The target is a nitroreductase family protein from Bacillota.

Target sequence: MDLYTAINQRHTIRDFQDKEVPTDVLHRILNAGLKAPTNDHMRNWEFIVITDPVEKAKIISKIPKKISKKQVEDFLERCQMSDTSQRAMYMDAVPKQYQMLYYSSALVLPLFRQDTPLLKPKTLSDLNAFASIWCCIDHILLAATAEGLGVALRIPFDKEIKYLKEVLGHPDNYFMPCYLSIGYPVENASLYKQHEFDIKEKLHINRW

Starting binder: DILEEFYEQLLKFAKNDEEREEAKEAAEEFKEYLEEYGDKMTDEEIKRAARYTLMRFLGYGPIFF

Structure prediction before any mutation:
């Protein structure tokens, strides 16, 4: 698949077939991630792959299993979210947060090394490792698209982070930026119209 | 006011004593945030920050598309 075709086709997919992703396909996607730019060429990245349903349920057990459409409607109303496109996206995506991880063919947990405090940087360079892992993750998203796969991501909340530290056993200086769910999209998987932007609307020459 | 409305919203979603305690902690955390930054924020920015805190409490997001 052409690079710009993959970029244009990349959409978050939360609805997966009950179909296994072959190990060689998964490894190609993860190897594409390892090609991302990184500060100082360190690539202090690790990946935990979860395929066993019992282990998946354990790993994601702190995520709400059931969120009704009524609960999401009440939430959106109280938040005064007025954009109809944004409301429709939340109405579909919020109830799927648990199931998109559980019903994926592979649950991938990337981790990156950070020796200085992640949440209280002293300089912009203290965030180089965080920027580097997200370059890696974006390469994974594009490579998965080129393989005909869908990916969804979730950023863990504080209770999930604390729990994951206990159950995964990773070192104190390794952090999980997100879960990645990977699988084959169902035929009628939810897709969302993305806002169109013209670079001319966001481009500044020589100054703001 | 925004803090009182926010705390009431959190309590409506709490299903047991543990979640009610978590709601109290979230409201206190949001109050501290507003004490530090609120003088520099518009009403809309404050509403957006409250929304994000509520999403954290409910486990709903952030949502990527």
């Amino acid at each position: 698949m052409d690079l710009y075709t993959a970029i244009n086709q990349r959409h978050t997919i939360r609805d997966f077939q009950d179909k296994e992703v072959p190990t060689d396909v998964l490894h190609r996607i993860l190897n594409a991630g390892l090609k991302a730019p990184t500060n100082d060429h360190m690539r202090n990245w690790e990946f935990i792959v979860i395929t066993d349903p019992v282990e998946k349920a354990k790993i994601i057990s702190k995520i709400p299993k059931k969120i009704s459409k009524k609960q999401v409607e009440d939430f959106l109303e109280r938040c005064q979210m007025s954009d109809t496109s944004q409301r429709a996206m939340y109405m579909d995506a919020v109830p799927k947060q648990y199931q998109m991880l559980y019903y994926s063919s592979a649950l991938v947990l990337p981790l990156f090394r950070q020796d200085t405090p992640l949440l209280k940087p002293k300089t912009l360079s203290d965030l180089n490792a965080f920027a580097s892992i997200w370059c890696c993750i974006d390469h994974i998203l594009l490579a998965a698209t080129a393989e005909g796969l869908g990916v969804a991501l979730r950023i863990p909340f504080d209770k999930e982070i604390k729990y994951l530290k206990e159950v995964l056993g990773h070192p104190d200086n390794y952090f999980m930026p997100c879960y990645l769910s990977i699988g084959y999209p169902v035929e009628n998987a939810s897709l969302y119209k993305q806002h169109e932007f013209d670079i001319k609307e966001k481009l500044h020459i020589n100054r703001w | 006011d925004i803090l009182e409305e926010f705390y009431e919203q959190l309590l409506k979603f709490a299903k047991n004593d543990e979640e009610r305690e978590e709601a109290k902690e979230a409201a206190e955390e949001f109050k501290e945030y507003l004490e530090e930054y609120g003088d520099k924020m518009t009403d809309e920015e404050i509403k957006r920050a409250a929304r994000y805190t509520l999403m954290r409490f409910l486990g709903y997001g952030p949502i990527f598309f």

All structures and effects on binding here are computed, not measured.

Q: Binder loop residues Tyr60, Gly61 and Pro62 change together. Tyr60 packs against target Ile67, Phe75 and Val94, while the others lie by Ile155 and Phe157. After Y60I, G61P and P62M, how well does the binder bind in the model?

A: Probably less well, so the starting design stays. The variant cannot be placed reliably, leaving the cause uncertain.

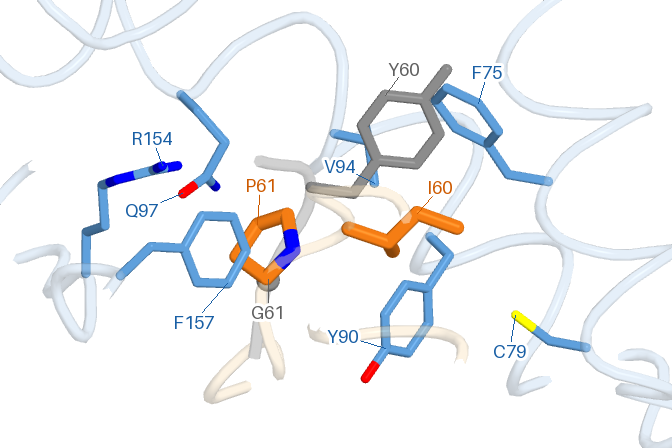
Y60I and G61P near target Phe75, Val94 and Phe157, with old side chains gray, new ones orange and target residues blue. These views use one predicted model apiece and draw its polar contacts as dashes; some don't hold up in repeat predictions, and the text doesn't count them.

Q: Binder Lys12 sits near like-charged target Arg78, Lys47 grazes Gln80, and Pro62 meets Ile155 and Phe157. What is the expected effect of K12L, K47R and P62I?

A: Little change is expected, and none is kept. Leu12 removes the repulsion but hardly reaches Arg78, and Ile62 holds only Phe157, so gains and losses may cancel.

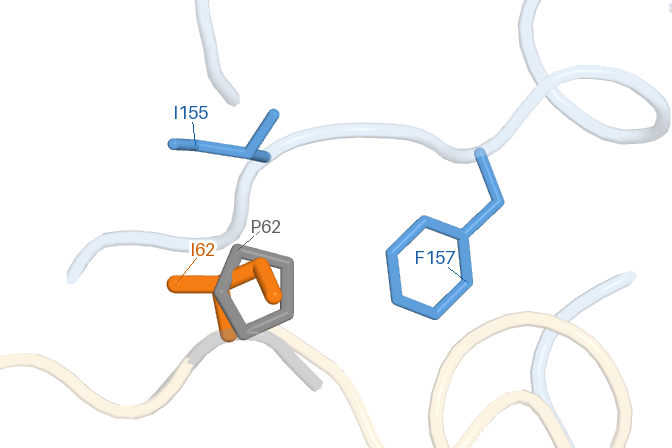
P62I beside target Ile155 and Phe157.

Q: Binder Arg51 rests on target Cys79 and Met81, Arg56 pairs with Asp158, and terminal Phe65 touches Met89, Tyr90, Ala93 and Tyr192. Would R51N, R56K and F65A be a predicted step backward?

A: No, more like standing still, and they are dropped. Lys56 preserves the salt bridge. Ala65 retains only Met89, suggesting that the terminal ring is dispensable.

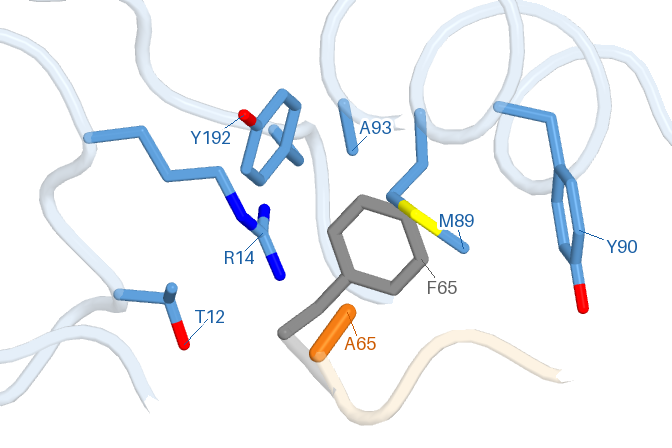
F65A among target Met89, Tyr90, Ala93 and Tyr192.

Q: Binder Gln9 and Lys12, in helix 1, lie near target Arg78, and Gly59 makes a backbone hydrogen bond to Arg154. Does the Q9N, K12F, G59N variant hold on more tightly in the model?

A: Seemingly yes, making it the best design so far. Asn9 hydrogen-bonds to Arg78, and Phe12 packs on Arg78 and Asp74, plausibly replacing repulsion with favorable ring-to-cation contact. Asn59 bonds to target Lys62, Arg154 and Glu160. No single mutation can be credited.

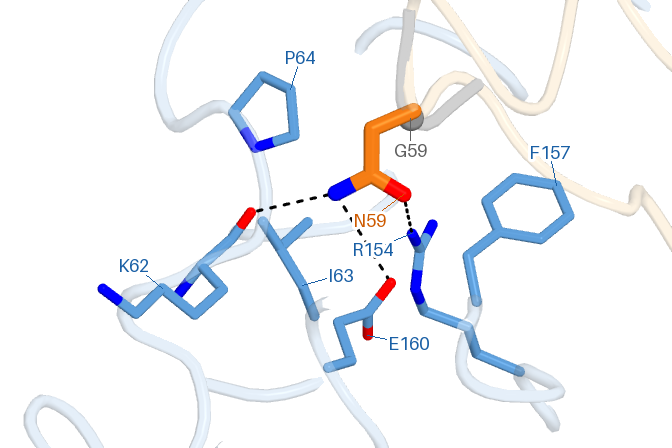
G59N near target Lys62, Pro64, Arg154 and Glu160.

Q: Binder Phe12 covers target Asp74 and Arg78, Asn59 has its hydrogen bonds, and Tyr60 touches Ile67, Phe75 and Val94. Do F12Y, N59T and Y60I strengthen predicted binding?

A: No, predicted binding weakens, and they are discarded. Tyr12 adds a bond to Asp74, but Thr59 loses the asparagine's bonds and Ile60 misses Ile67, perhaps underfilling this hydrophobic patch.

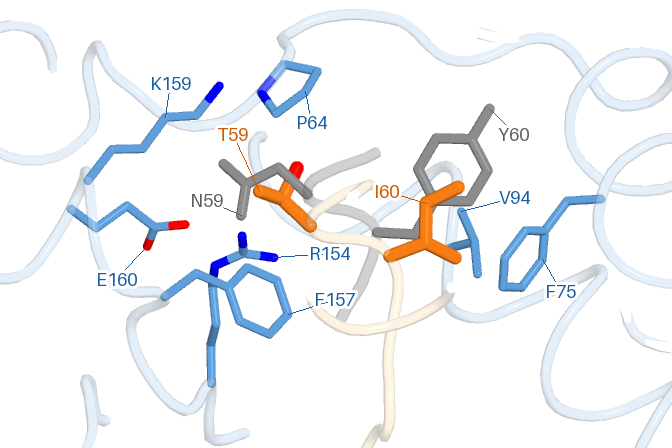
Y60I and N59T near target Phe75, Val94 and Arg154.

Q: Binder Asn9 bonds to target Arg78, Phe13 contacts Asp74, Phe75 and Arg78, and loop residue Ile63 meets Tyr90, Val94 and Gln97. After N9D, F13M and I63G, how does modelled binding fare?

A: Probably far worse, so none is kept. No trustworthy pose emerges, though losing a ring and a hydrophobic loop anchor together could explain the drop.

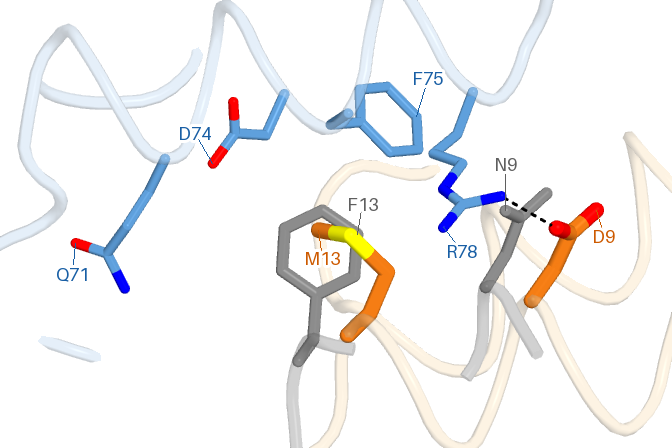
F13M and N9D near target Asp74, Phe75 and Arg78.

Q: Binder Phe12 and Phe13 both cover target Asp74 and Arg78, while Ile63 sits against Tyr90 and Val94. What is the expected effect of F12W, F13Y and I63E?

A: They are expected to diminish binding and are dropped. Both new rings touch only Arg78. Glu63 shifts to Ile155 and Phe157 while binder Pro62 takes its place, possibly because a charge suits that nonpolar spot poorly.

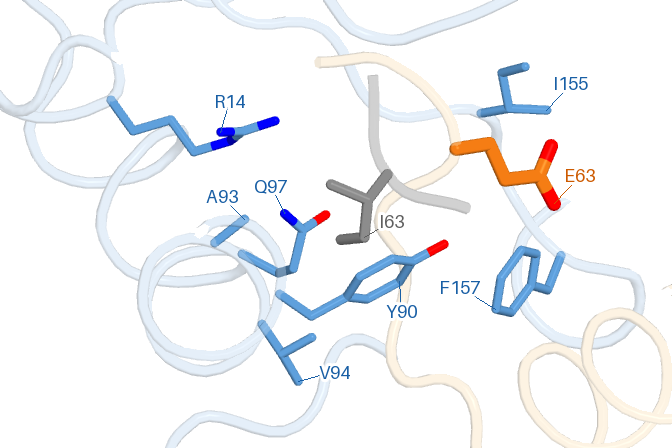
I63E with target Tyr90, Val94, Ile155 and Phe157.

Q: In binder helix 3, Arg51 lies on target Cys79 and Met81, and Leu54 and Leu58 press on Phe75. Would R51Q, L54V and L58V be a predicted step backward?

A: Yes, modelled binding worsens, and they are set aside. Gln51 loses Met81 and Val54 trades Phe75 for Cys79. Shorter side chains probably cover this surface less well.

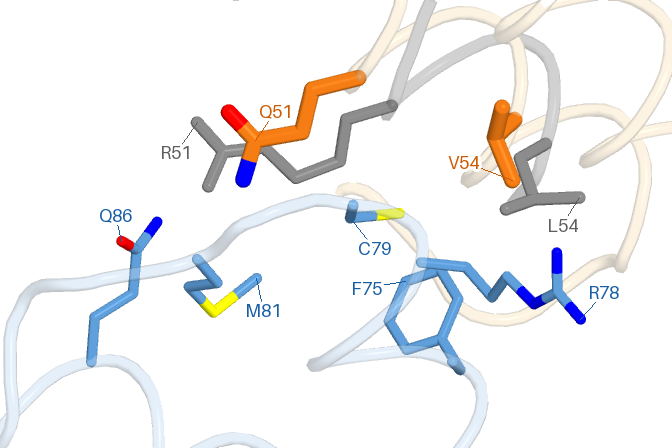
R51Q and L54V near target Phe75, Cys79 and Met81.

Q: Binder Phe13 touches target Asp74, Phe75 and Arg78, and Phe65 touches Met89, Tyr90, Ala93 and Tyr192. Does the F13H, F65W variant hold on more tightly in the model?

A: Seemingly not; its grip loosens, and neither is kept. Trp65 gains backbone bonds to Arg10 and Gln194 but loses Tyr192. The more polar His13 only brushes Arg78, which may loosen helix 1.

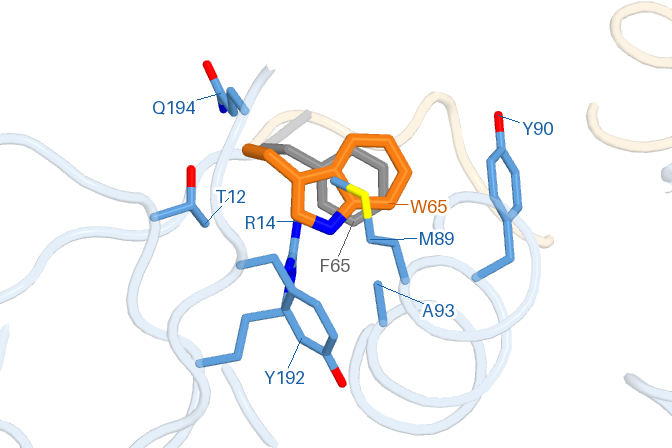
F65W near target Met89, Tyr192 and Gln194.

Q: Binder Lys47 grazes target Gln80, Asn59 bonds to Lys62, Arg154 and Glu160, and Ile63 meets Tyr90, Val94 and Gln97. Do K47R, N59G and I63P strengthen predicted binding?

A: Yes, and this becomes the best design so far. Arg47 still hardly touches the target, and Gly59 bonds only to Arg154. Pro63 settles on Tyr90 and Ala93 and may stiffen the loop, though the contacts alone do not explain the gain.

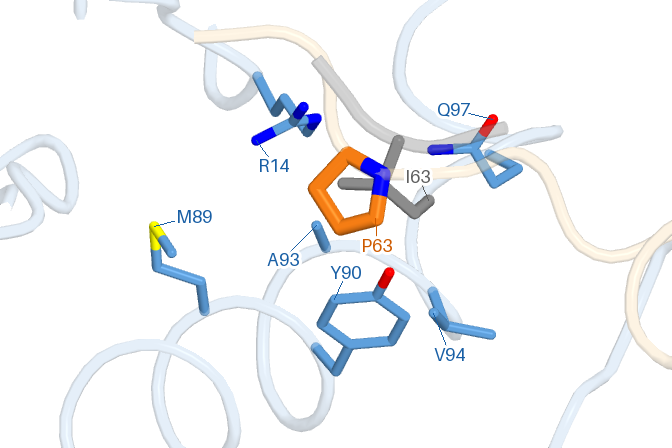
I63P beside target Tyr90, Ala93 and Val94.

Q: Binder Tyr60 contacts target Ile67, Phe75 and Val94, and Phe65 now rests on Arg14 and Met89. After Y60W and F65N, how well does the binder bind in the model?

A: Probably better, and both join the best design so far. Trp60 additionally reaches Gln71 and Val72, likely filling the patch more fully. Asn65 hydrogen-bonds to Arg14 and touches Thr12, Met89 and Tyr192. Either could contribute.

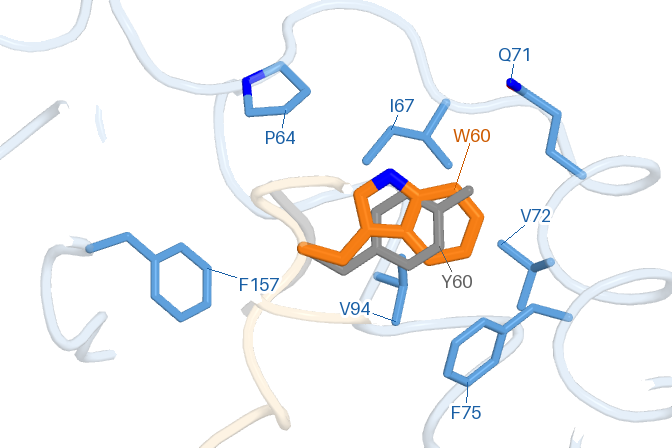
Y60W among target Ile67, Gln71, Val72, Phe75 and Val94.

Q: Binder Tyr7 has no lasting target contact, Met55 spans target Phe75 and Tyr90, and Gly59 bonds to Arg154. What is the expected effect of Y7L, M55A and G59N?

A: They are expected to diminish binding and are discarded. Asn59 regains its hydrogen bonds, but Ala55 cannot reach Tyr90, possibly leaving a gap. Since G59N appears in both a gain and a loss, its extra bonds seem indecisive.

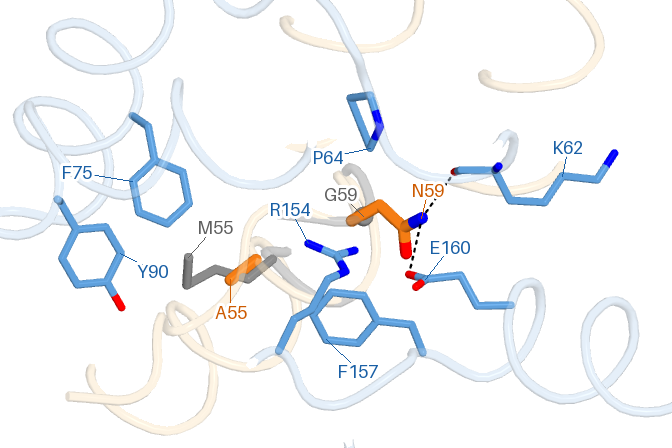
G59N and M55A near target Phe75, Tyr90 and Arg154.

Q: Binder Leu54 touches target Phe75, Arg56 lies on Phe157, and Trp60 spans the patch from Ile67 to Val94. Would L54M, R56E and W60F be a predicted step backward?

A: Yes, modelled binding worsens, so none stays. Met54 adds Cys79, but Phe60 loses Val72, and Glu56 sits near Asp158, which probably repels it.

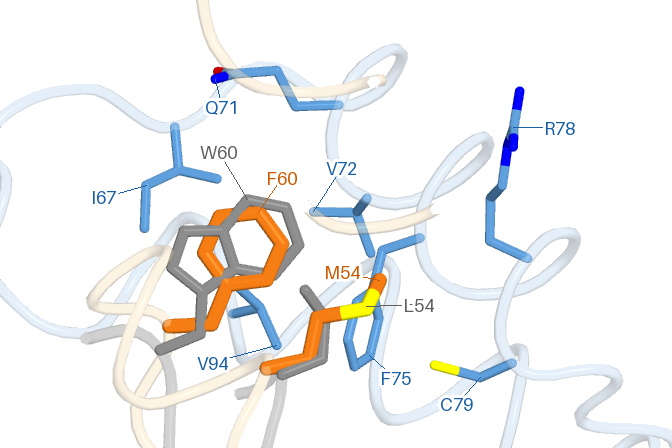
W60F and L54M near target Val72, Phe75 and Cys79.

Q: Binder Asn9 bonds to target Arg78, Arg56 touches Phe157, and Trp60's contacts include Gln71 and Val72. Does the N9Y, R56L, W60Y variant hold on more tightly in the model?

A: Seemingly not; its grip loosens greatly, and it is dropped. Tyr9 loses the hydrogen bond, and Tyr60 misses Gln71 and Val72. Binder Phe12 also leaves Asp74 and Arg78, suggesting that the bulky Tyr9 unseats helix 1.

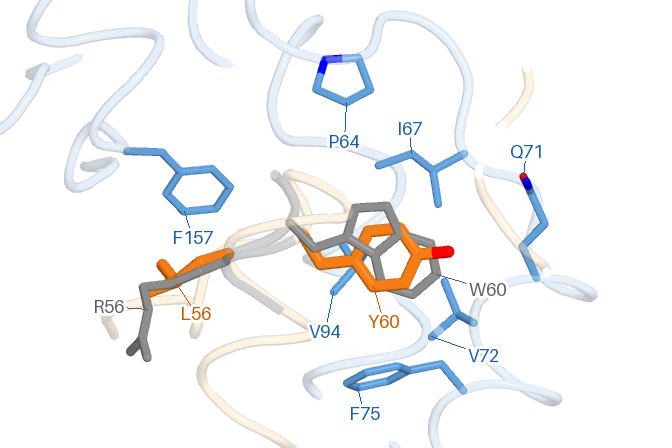
W60Y and R56L near target Gln71, Val72 and Phe157.

Q: Binder Arg51 touches target Phe75, Cys79 and Met81, Pro63 nestles by Tyr90 and Ala93, and Phe64 packs on Leu153 and Ile155, its backbone bonding to Arg14. Do R51Y, P63Y and F64L strengthen predicted binding?

A: No, predicted binding is far weaker, and they are discarded. Tyr51 gains Gln86 but loses Phe75, Tyr63 adds Gln97, and Leu64 adds Trp134 but loses the Arg14 bond. These exchanges hardly explain so large a drop, though losing proline's rigidity may matter.

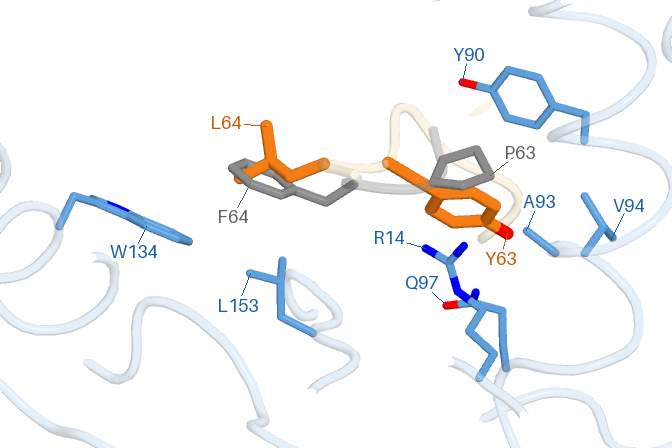
P63Y and F64L near target Arg14, Tyr90, Trp134 and Leu153.

The best design overall carries Q9N, K12F, K47R, Y60W, I63P and F65N. It is predicted to bind far better than the start, with a confidently modelled interface.

Final binder: DILEEFYENLLFFAKNDEEREEAKEAAEEFKEYLEEYGDKMTDEEIRRAARYTLMRFLGWGPPFN

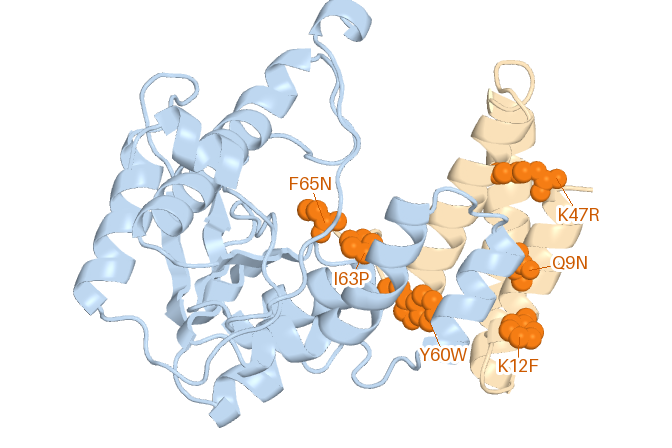
The final complex, with the target pale blue, the binder pale orange and side chains that differ from the start as orange spheres.

Although no mutation is tested alone, the predictions favor surrounding target Phe75 with sizable hydrophobic binder residues: Phe13, Leu54, Met55, Leu58 and Trp60, supported by the long Arg51. At target Arg78, they favor a small hydrogen-bonding Asn9 and an aromatic Phe12. In the binder's closing loop, they favor Gly59 by target Arg154, compact Pro63 against Tyr90, Phe64 against Leu153 and Ile155, and polar Asn65 by Arg14. They argue against shortening the side chains around Phe75, replacing binder Phe13, adding bulk at binder position 9, and placing acids at binder positions 56 or 63.